User: The target is Stage 0 sporulation protein M from Kurthia: MYTTKIVKDEMEITTIVDQAEVAFGENLSGTVYIEGCEDEAKIDFIQLEVVRKDRITGDEKTLLKHDIQMVGNVKSKQAEMIVFEIVPDDRWMEEPTTSELILRTSLQLFGEEIMRAEDNFVYNNQ

The starting binder is an antibody Fv: VH: EVKLQESGPSLVKPSQTLSLTCSVTGDSVTSHISSWIRQFPGNRLEYMGFVPGDDFENYNPSLKSRISITRDTSKNQYYLDLNSVTTEDTAVYYCANNLLQYWGQGTTVTVSS VL: DIELTQSPATLSVTPGNSVSISCRASQSLRNVLGIEQFFWYQQKSHESPRLLIKYGTRLLSGIPSRFSGSGSGTDFTLSINSVETEDLAVYFCQQPKRAHLTFGGGTKLEIK

Predicted complex (target, then binder):
């Protein structure tokens, strides 16, 4: 289990993956925590992406993209928790020696540039 | 396999601080969001809080003034400190991961003079 | 806080019969991804709780198929078909939709 964070002003978006080594046929699962979004941040969306990245060239291919939050009433200091499950497909096994899989969290606030945090995970095909 | 194990005193006097340790094996404590839960006589379960690094909203509100959860990465442990205990804090204390899939065995703490 | 109201508090059953345990939430536990943030636990005497069912309906590996979960939103049910003597336990519902996680009050299953 590992974590990535986006910090903007008093707001924190934390993505926690249950297991960073995902067994063949099992889902990539975890939780997105949204904290500190009192009353002034207008979140357009929070997005999860599964990306395959070439280790040498850095070229990326987005395998999946989910907009996971349209936050209407985050006026409490208590964190909101959003459980996710992402079903693998055949592309998760492509180019296993030359590429890596990334789970990327993106935060889009209205009228602002997108912010991102990401880390690798492993999909075991054997 | 990830395993969690609680340790600490079984008897604490009122007004003292209850201090417990959760030892983690099979994975790094930095790879976990680790929680404390307690179970009172009569089976009621109460979530106490977790260790997230930035934790201003991660404690049970009823405990917020007297609870602290910390970790030591070099020992692969995390800790519960509960200040100013009373007999109503008598319970079985569990450590667990953030979604409560893996639990320790529990440790019984009695608060008595 | 999200309240979970569990019923009945105690249930007594003859082996081979079936039972159902109810848990009602004070607000919907379905998230924006359509996942029910709701869990069932079994706790046998002198043991820690054991996760049985995640997301309202998904039985964990190693749990007997006589256990099942149903429901959505605010109303959830744990069913045990053909109860066995080893099922003697307290059963808890739990929600992690808010960081202040809450549990139901528990249902004690007694075997006659």
């Amino acid at each position: 289990m590992y974590t990535t964070k986006i910090v903007k002003d008093e707001m924190e978006i934390t993505t926690i993956v249950d297991q960073a080594e995902v067994a063949f046929g099992e889902n990539l699962s975890g939780t997105v925590y949204i904290e500190g979004c009192e009353d002034e941040a207008k979140i357009d969306f929070i997005q999860l992406e599964v990306v395959r990245k070439d280790r040498i060239t850095g070229d990326e291919k987005t395998l999946l993209k989910h907009d996971i939050q349209m936050v209407g009433n985050v006026k409490s200091k208590q964190a909101e928790m959003i459980v996710f499950e992402i079903v693998p497909d055949d592309r998760w096994m492509e180019e296993p020696t030359t590429s890596e899989l990334i789970l990327r969290t993106s935060l889009q606030l209205f009228g602002e540039e997108i912010m991102r945090a990401e880390d690798n995970f492993v999909y075991n095909n054997q | 396999e990830v395993k969690l194990q609680e340790s600490g005193p079984s008897l604490v006097k009122p007004s003292q601080t209850l201090s417990l340790t959760c030892s983690v094996t099979g994975d790094s404590v930095t790879s976990h969001i680790s929680s404390w839960i307690r179970q009172f006589p009569g089976n009621r379960l109460e979530y106490m809080g977790f260790v997230p690094g930035d934790d201003f909203e991660n404690y049970n509100p009823s405990l917020k003034s007297r609870i602290s959860i910390t970790r030591d990465t070099s020992k692969n442990q995390y800790y519960l400190d509960l200040n100013s205990v009373t007999t109503e804090d008598t319970a079985v204390y569990y450590c667990a991961n953030n979604l409560l899939q893996y639990w320790g065995q529990g440790t019984t703490v009695t608060v008595s003079s | 806080d999200i309240e979970l109201t569990q019923s009945p508090a105690t249930l007594s059953v003859t082996p081979g019969n079936s039972v159902s345990i109810s848990c009602r939430a004070s607000q919907s536990l379905r998230n924006v991804l359509g996942i029910e943030q709701f869990f069932w636990y079994q706790q046998k005497s002198h043991e820690s709780p054991r996760l049985l069912i995640k997301y309202g309906t998904r039985l964990l590996s190693g749990i007997p198929s006589r256990f099942s979960g149903s429901g959505s939103g605010t109303d959830f049910t744990l069913s045990i078909n053909s109860v066995e003597t080893e099922d003697l336990a307290v059963y808890f519902c739990q929600q992690p939709k808010r960081a202040h996680l809450t549990f139901g009050g528990g249902t004690k299953l007694e075997i006659k």

Where does it sit on the target?

Advisor: It covers a surface made mostly of strands. The light chain follows target A79 to E85, combining hydrogen bonds to the backbone, nonpolar contacts and salt bridges with E85. The heavy chain meets target M1, I16, Y33 and E35. Numbering runs sequentially along each chain, not by an antibody scheme. All structures and binding outcomes here are computed, and none has been measured.

User: What does N to S at light position 31 do?

Advisor: This variant is predicted to bind far more weakly than the start. Light N31, in CDR-L1, rests against target I82 and hydrogen-bonds to the backbone of V83. With serine, the binder cannot be placed reliably. Serine is also polar, but may be too short to make that bond.

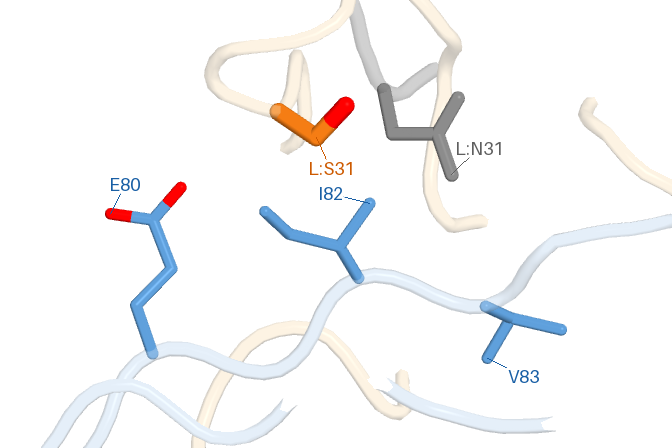
N to S at light position 31 near target E80, I82 and V83, with the old side chain gray, the new one orange and target residues blue. The close-ups each come from a single predicted structure, whose polar contacts are dashed; a bond that most other predictions lack is treated as absent in the text.

User: And S to R at heavy position 31?

Advisor: It is a much poorer predicted binder. Heavy S31, in CDR-H1, touches target M1 and hydrogen-bonds to its backbone. Arginine leaves the modelled complex uncertain, perhaps because a long, charged side chain fits badly where a small one sat.

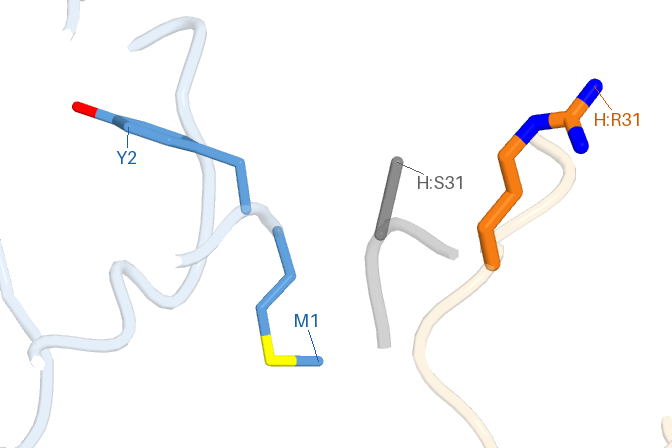
S to R at heavy position 31, overlaid on the earlier design's pose, near target M1 and Y2.

User: What about P to A at light position 96?

Advisor: The variant is predicted to bind more tightly and becomes the best design so far. Either residue at this CDR-L3 position only grazes target M81, so the changes lie elsewhere. Heavy T30 gains a backbone hydrogen bond with target M1, and light A99 meets target Y33. Meanwhile, heavy S31 loses its packing against target M1, heavy N98 its bond to target Y33, and light I35 its contact with target F84. Removing proline's rigid ring may let the loop settle more comfortably.

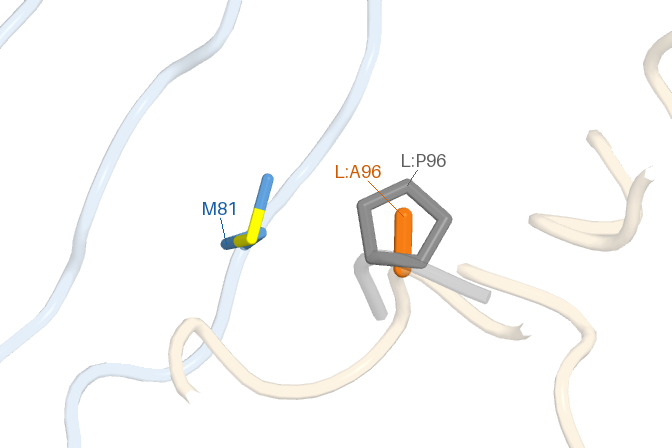
P to A at light position 96 beside target M81.

User: With that alanine kept, how does F to S at heavy position 56 fare?

Advisor: The predicted effect is strongly negative. In the best design so far, heavy F56 of CDR-H2 lies against target T14, I16 and Y33. The serine variant has no dependable placement, which suggests that this patch needs the broad nonpolar cover of the ring.

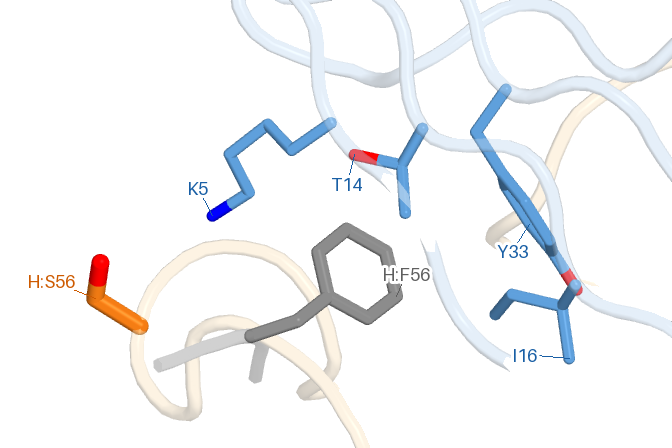
F to S at heavy position 56, overlaid on the earlier design's pose, with target T14, I16 and Y33.

User: And L to V at light position 33?

Advisor: It is expected to be a weaker binder. Light L33, in CDR-L1, reaches a hydrophobic cluster of target I68, I82 and F84, while valine keeps only I68. Being shorter and branched nearer the backbone, it probably cannot span the cluster.

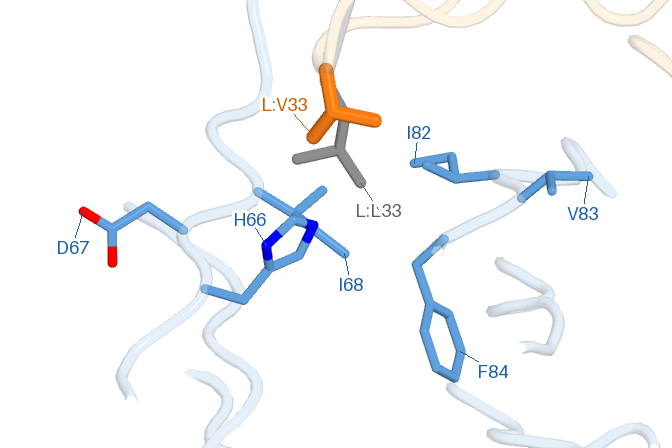
L to V at light position 33 among target I68, I82 and F84.

User: What happens with Q to H at light position 37?

Advisor: Predicted binding is far weaker. Light Q37, in CDR-L1, hydrogen-bonds to the backbone of target M81 and V83 and leans on V83. Histidine yields no trustworthy complex. Glutamine's flexible amide can donate and accept hydrogen bonds along a strand, with a geometry that a ring likely cannot copy.

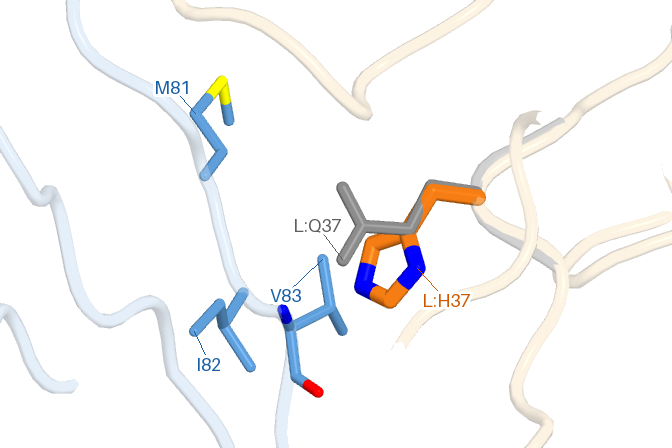
Q to H at light position 37, overlaid on the earlier design's pose, with target M81, I82 and V83.

User: How about F to Y at heavy position 50?

Advisor: This variant is far inferior by the score. Heavy F50, in CDR-H2, sits against target Y33, and with tyrosine the binder's position becomes uncertain. The only addition is a hydroxyl, which may lack room or a hydrogen-bond partner.

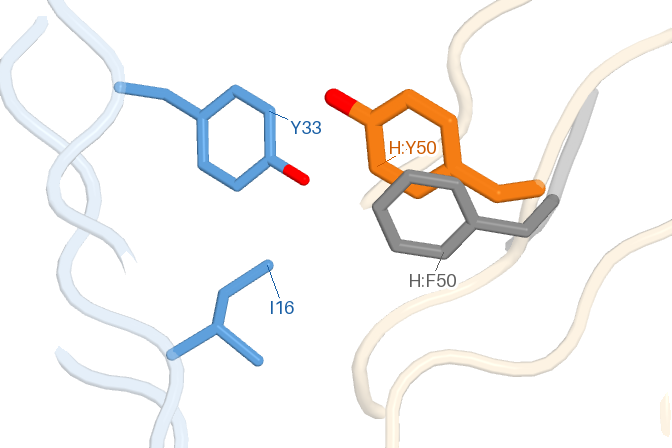
F to Y at heavy position 50, overlaid on the earlier design's pose, near target I16 and Y33.

User: And N to H at heavy position 58?

Advisor: Predicted binding is about the same, so the mutation is not kept. Heavy N58, in CDR-H2, brushes target Y33, whereas histidine brushes target E35, Q78 and A79. It appears to trade one marginal arrangement for another.

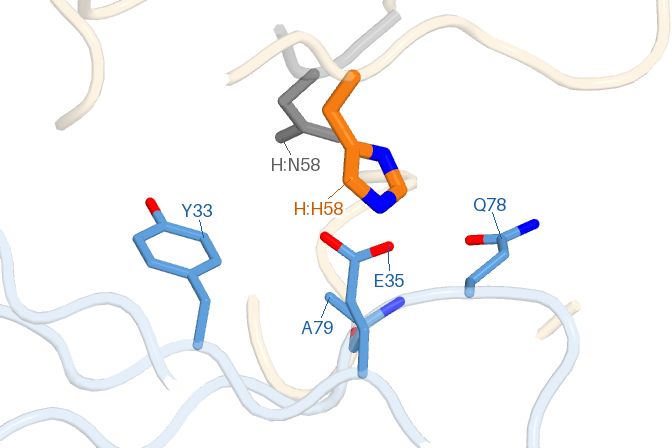
N to H at heavy position 58 with target Y33, E35, Q78 and A79.

User: What does K to H at light position 97 do?

Advisor: The predicted effect is roughly neutral, and lysine stays. Light K97, in CDR-L3, lies against target E80 and pairs backbone to backbone with M81, while histidine only skims them. Heavy T30 loses its bond to target M1, and light A99 its contact with target M81. New contacts may compensate: light I35 with target F84, and light A96 with target M81.

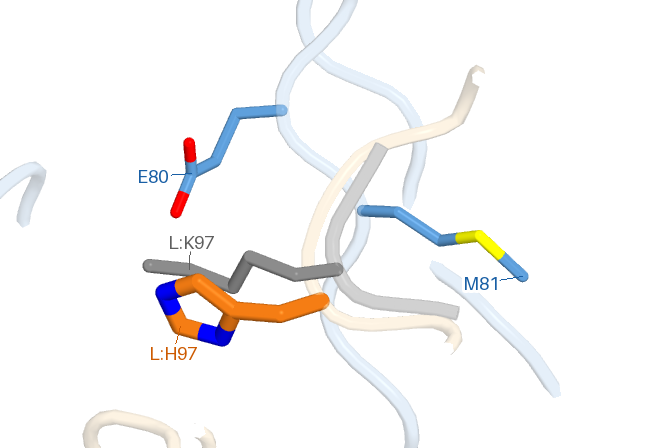
K to H at light position 97 beside target E80 and M81.

User: What about N to F at heavy position 58?

Advisor: It is a better predicted binder and becomes the best design so far, retaining light A96. The asparagine grazed target Y33 and the phenylalanine only grazes target Q78, so direct contact explains little. Elsewhere, heavy H32 now settles against target M1 and I16 and hydrogen-bonds to the backbone of V17. Heavy T30 gives up its bond to target M1, and heavy P52 its contact with target I16. The benefit may come from this rearrangement of the heavy loops.

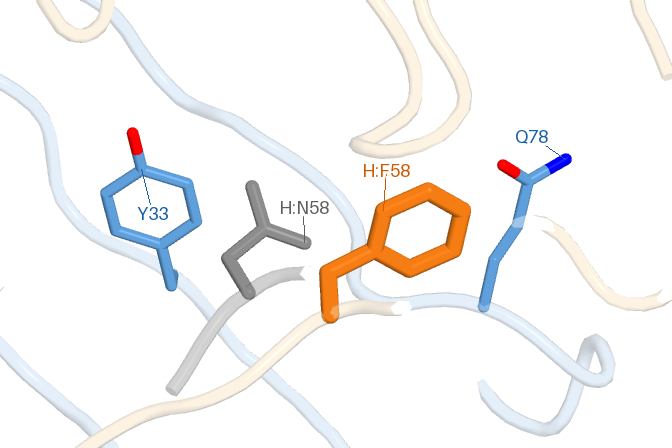
N to F at heavy position 58 near target Y33 and Q78.

User: On that background, what does N to I at light position 31 do?

Advisor: It is expected to be a much weaker binder. Isoleucine cannot replace asparagine's side-chain bond to the target V83 backbone, and makes only glancing contact with target Q69, V71 and I82. Light V32 and L33 both lose target I82. Heavy F56 shifts from target E35 to I16, and heavy N98 gains a bond to target D18. Together with the serine result, this suggests that the amide anchors CDR-L1.

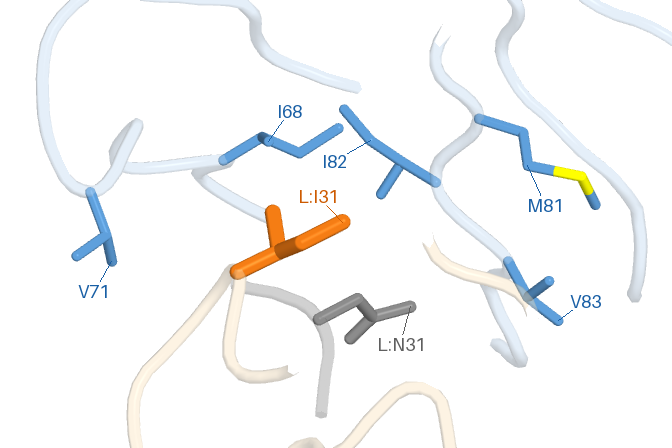
N to I at light position 31 with target V71, I82 and V83.

User: And R to T at light position 58?

Advisor: The predicted effect is negative. Light R58, in CDR-L2, forms a salt bridge with target E85, whereas the short, neutral threonine has no lasting contact with the target. Light Y55 gains a hydrogen bond to target E85, apparently too little to replace the charge pair.

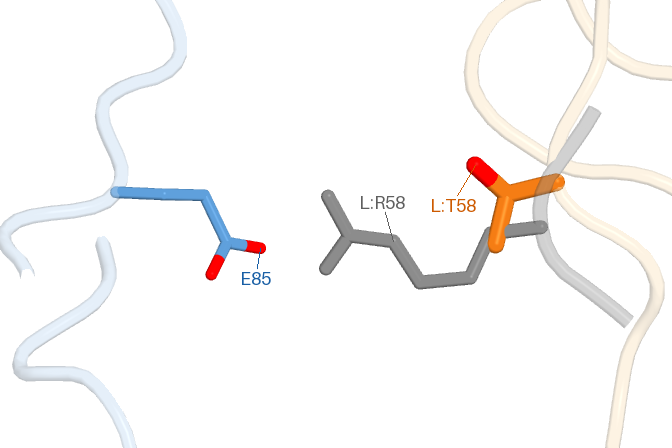
R to T at light position 58 near target E85.

User: How does L to F at light position 101 fare?

Advisor: It is predicted to bind more weakly. Either side chain at this CDR-L3 position contacts target M81, but heavy H32 loses its hold on target M1, I16 and V17. Heavy I33, heavy P52 and light A96 pick up target M1, I16 and M81, respectively. The larger ring may shift the binder enough to disturb the heavy chain's fit.

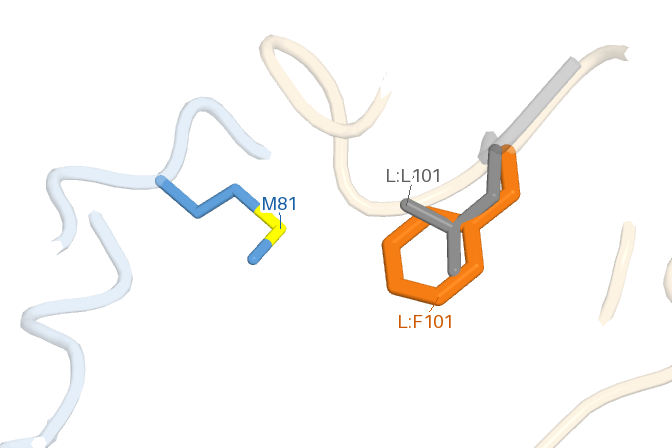
L to F at light position 101 beside target M81.

User: What about Y to E at heavy position 102?

Advisor: This is a poorer predicted binder. Neither residue at this CDR-H3 position touches the target consistently, so the cause is probably indirect. Heavy H32 again loses target M1, I16 and V17 while heavy P52 regains target I16, though the contacts do not show why.

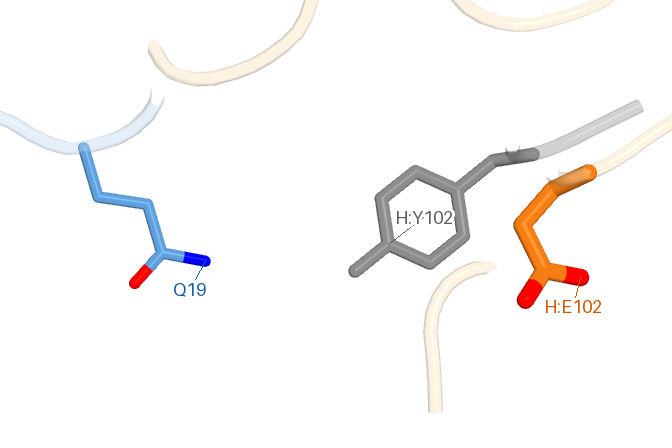
Y to E at heavy position 102 with target Q19.

User: And L to Y at light position 33?

Advisor: The variant is inferior by the score. In the best design so far, light L33 contacts target H66, I82 and F84. Tyrosine keeps these and adds I68, but light I35 loses target F84 and heavy F56 loses target E35. With valine also disfavored, the position seems to suit leucine's size and shape.

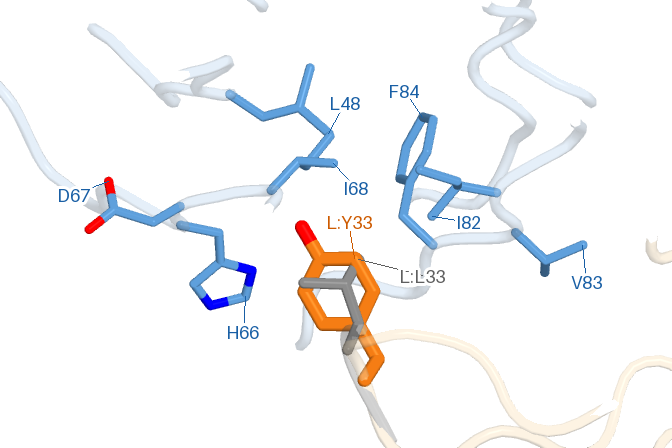
L to Y at light position 33 among target H66, I68, I82 and F84.

User: What happens with S to K at heavy position 31?

Advisor: It is expected to be a weaker binder. Heavy S31 now only skims target M1 and D18, while lysine reaches target E21 and forms a salt bridge. Heavy I33 and P52 gain contact with target I16, but heavy H32 loses target M1, I16 and V17. The new charge pair seems not to repay that loss, and as with arginine, a long basic side chain may unsettle the loop.

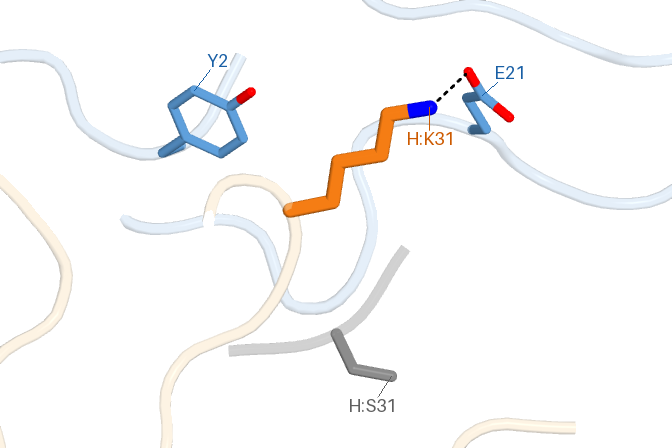
S to K at heavy position 31, with the earlier binder overlaid on the new pose, near target Y2 and E21.

User: How about V to S at light position 32?

Advisor: Predicted binding is essentially unchanged, and valine stays. Light V32, in CDR-L1, rests on target I68 and I82, whereas serine meets target Q69. This position seems more tolerant than its neighbors, perhaps because a polar partner is within reach.

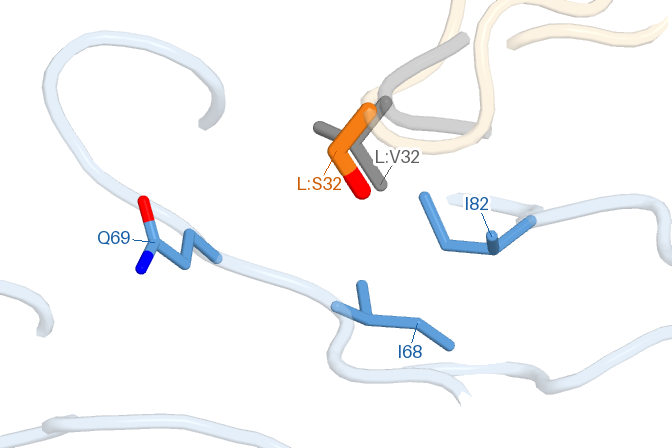
V to S at light position 32 with target I68, Q69 and I82.

User: Which design is best overall?

Advisor: The one combining P to A at light position 96 with N to F at heavy position 58. It is predicted to bind far more tightly than the start, and its interface is modelled with confidence.

Its sequence is: VH: EVKLQESGPSLVKPSQTLSLTCSVTGDSVTSHISSWIRQFPGNRLEYMGFVPGDDFEFYNPSLKSRISITRDTSKNQYYLDLNSVTTEDTAVYYCANNLLQYWGQGTTVTVSS VL: DIELTQSPATLSVTPGNSVSISCRASQSLRNVLGIEQFFWYQQKSHESPRLLIKYGTRLLSGIPSRFSGSGSGTDFTLSINSVETEDLAVYFCQQAKRAHLTFGGGTKLEIK

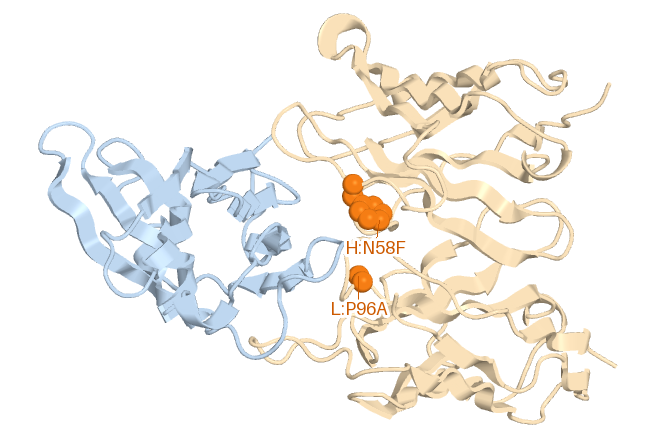
The whole final complex, with the target pale blue, the binder pale orange and the changed side chains, light A96 and heavy F58, as orange spheres.

User: What does this target want from a binder?

Advisor: The predictions favor hydrogen bonds to the target backbone from A79 to V83, made by the amides of light N31 and Q37 and the backbone of light K97 and A99. Around these, they favor fitted nonpolar side chains: light L33 against target I82 and F84, light L101 against target M81, and phenylalanines at heavy 50 and 56 over the patch around target I16 and Y33. Target E85 is best served by a positive partner at light 58.

Alanine at light 96 and phenylalanine at heavy 58 are favored too, probably indirectly, the latter perhaps by helping heavy H32 reach target M1, I16 and V17. The predictions argue against replacing the anchoring amides, resizing the fitted hydrophobic residues, adding a hydroxyl at heavy 50, or placing a long basic residue at heavy 31 or glutamate at heavy 102. An added contact is best judged together with whatever it displaces.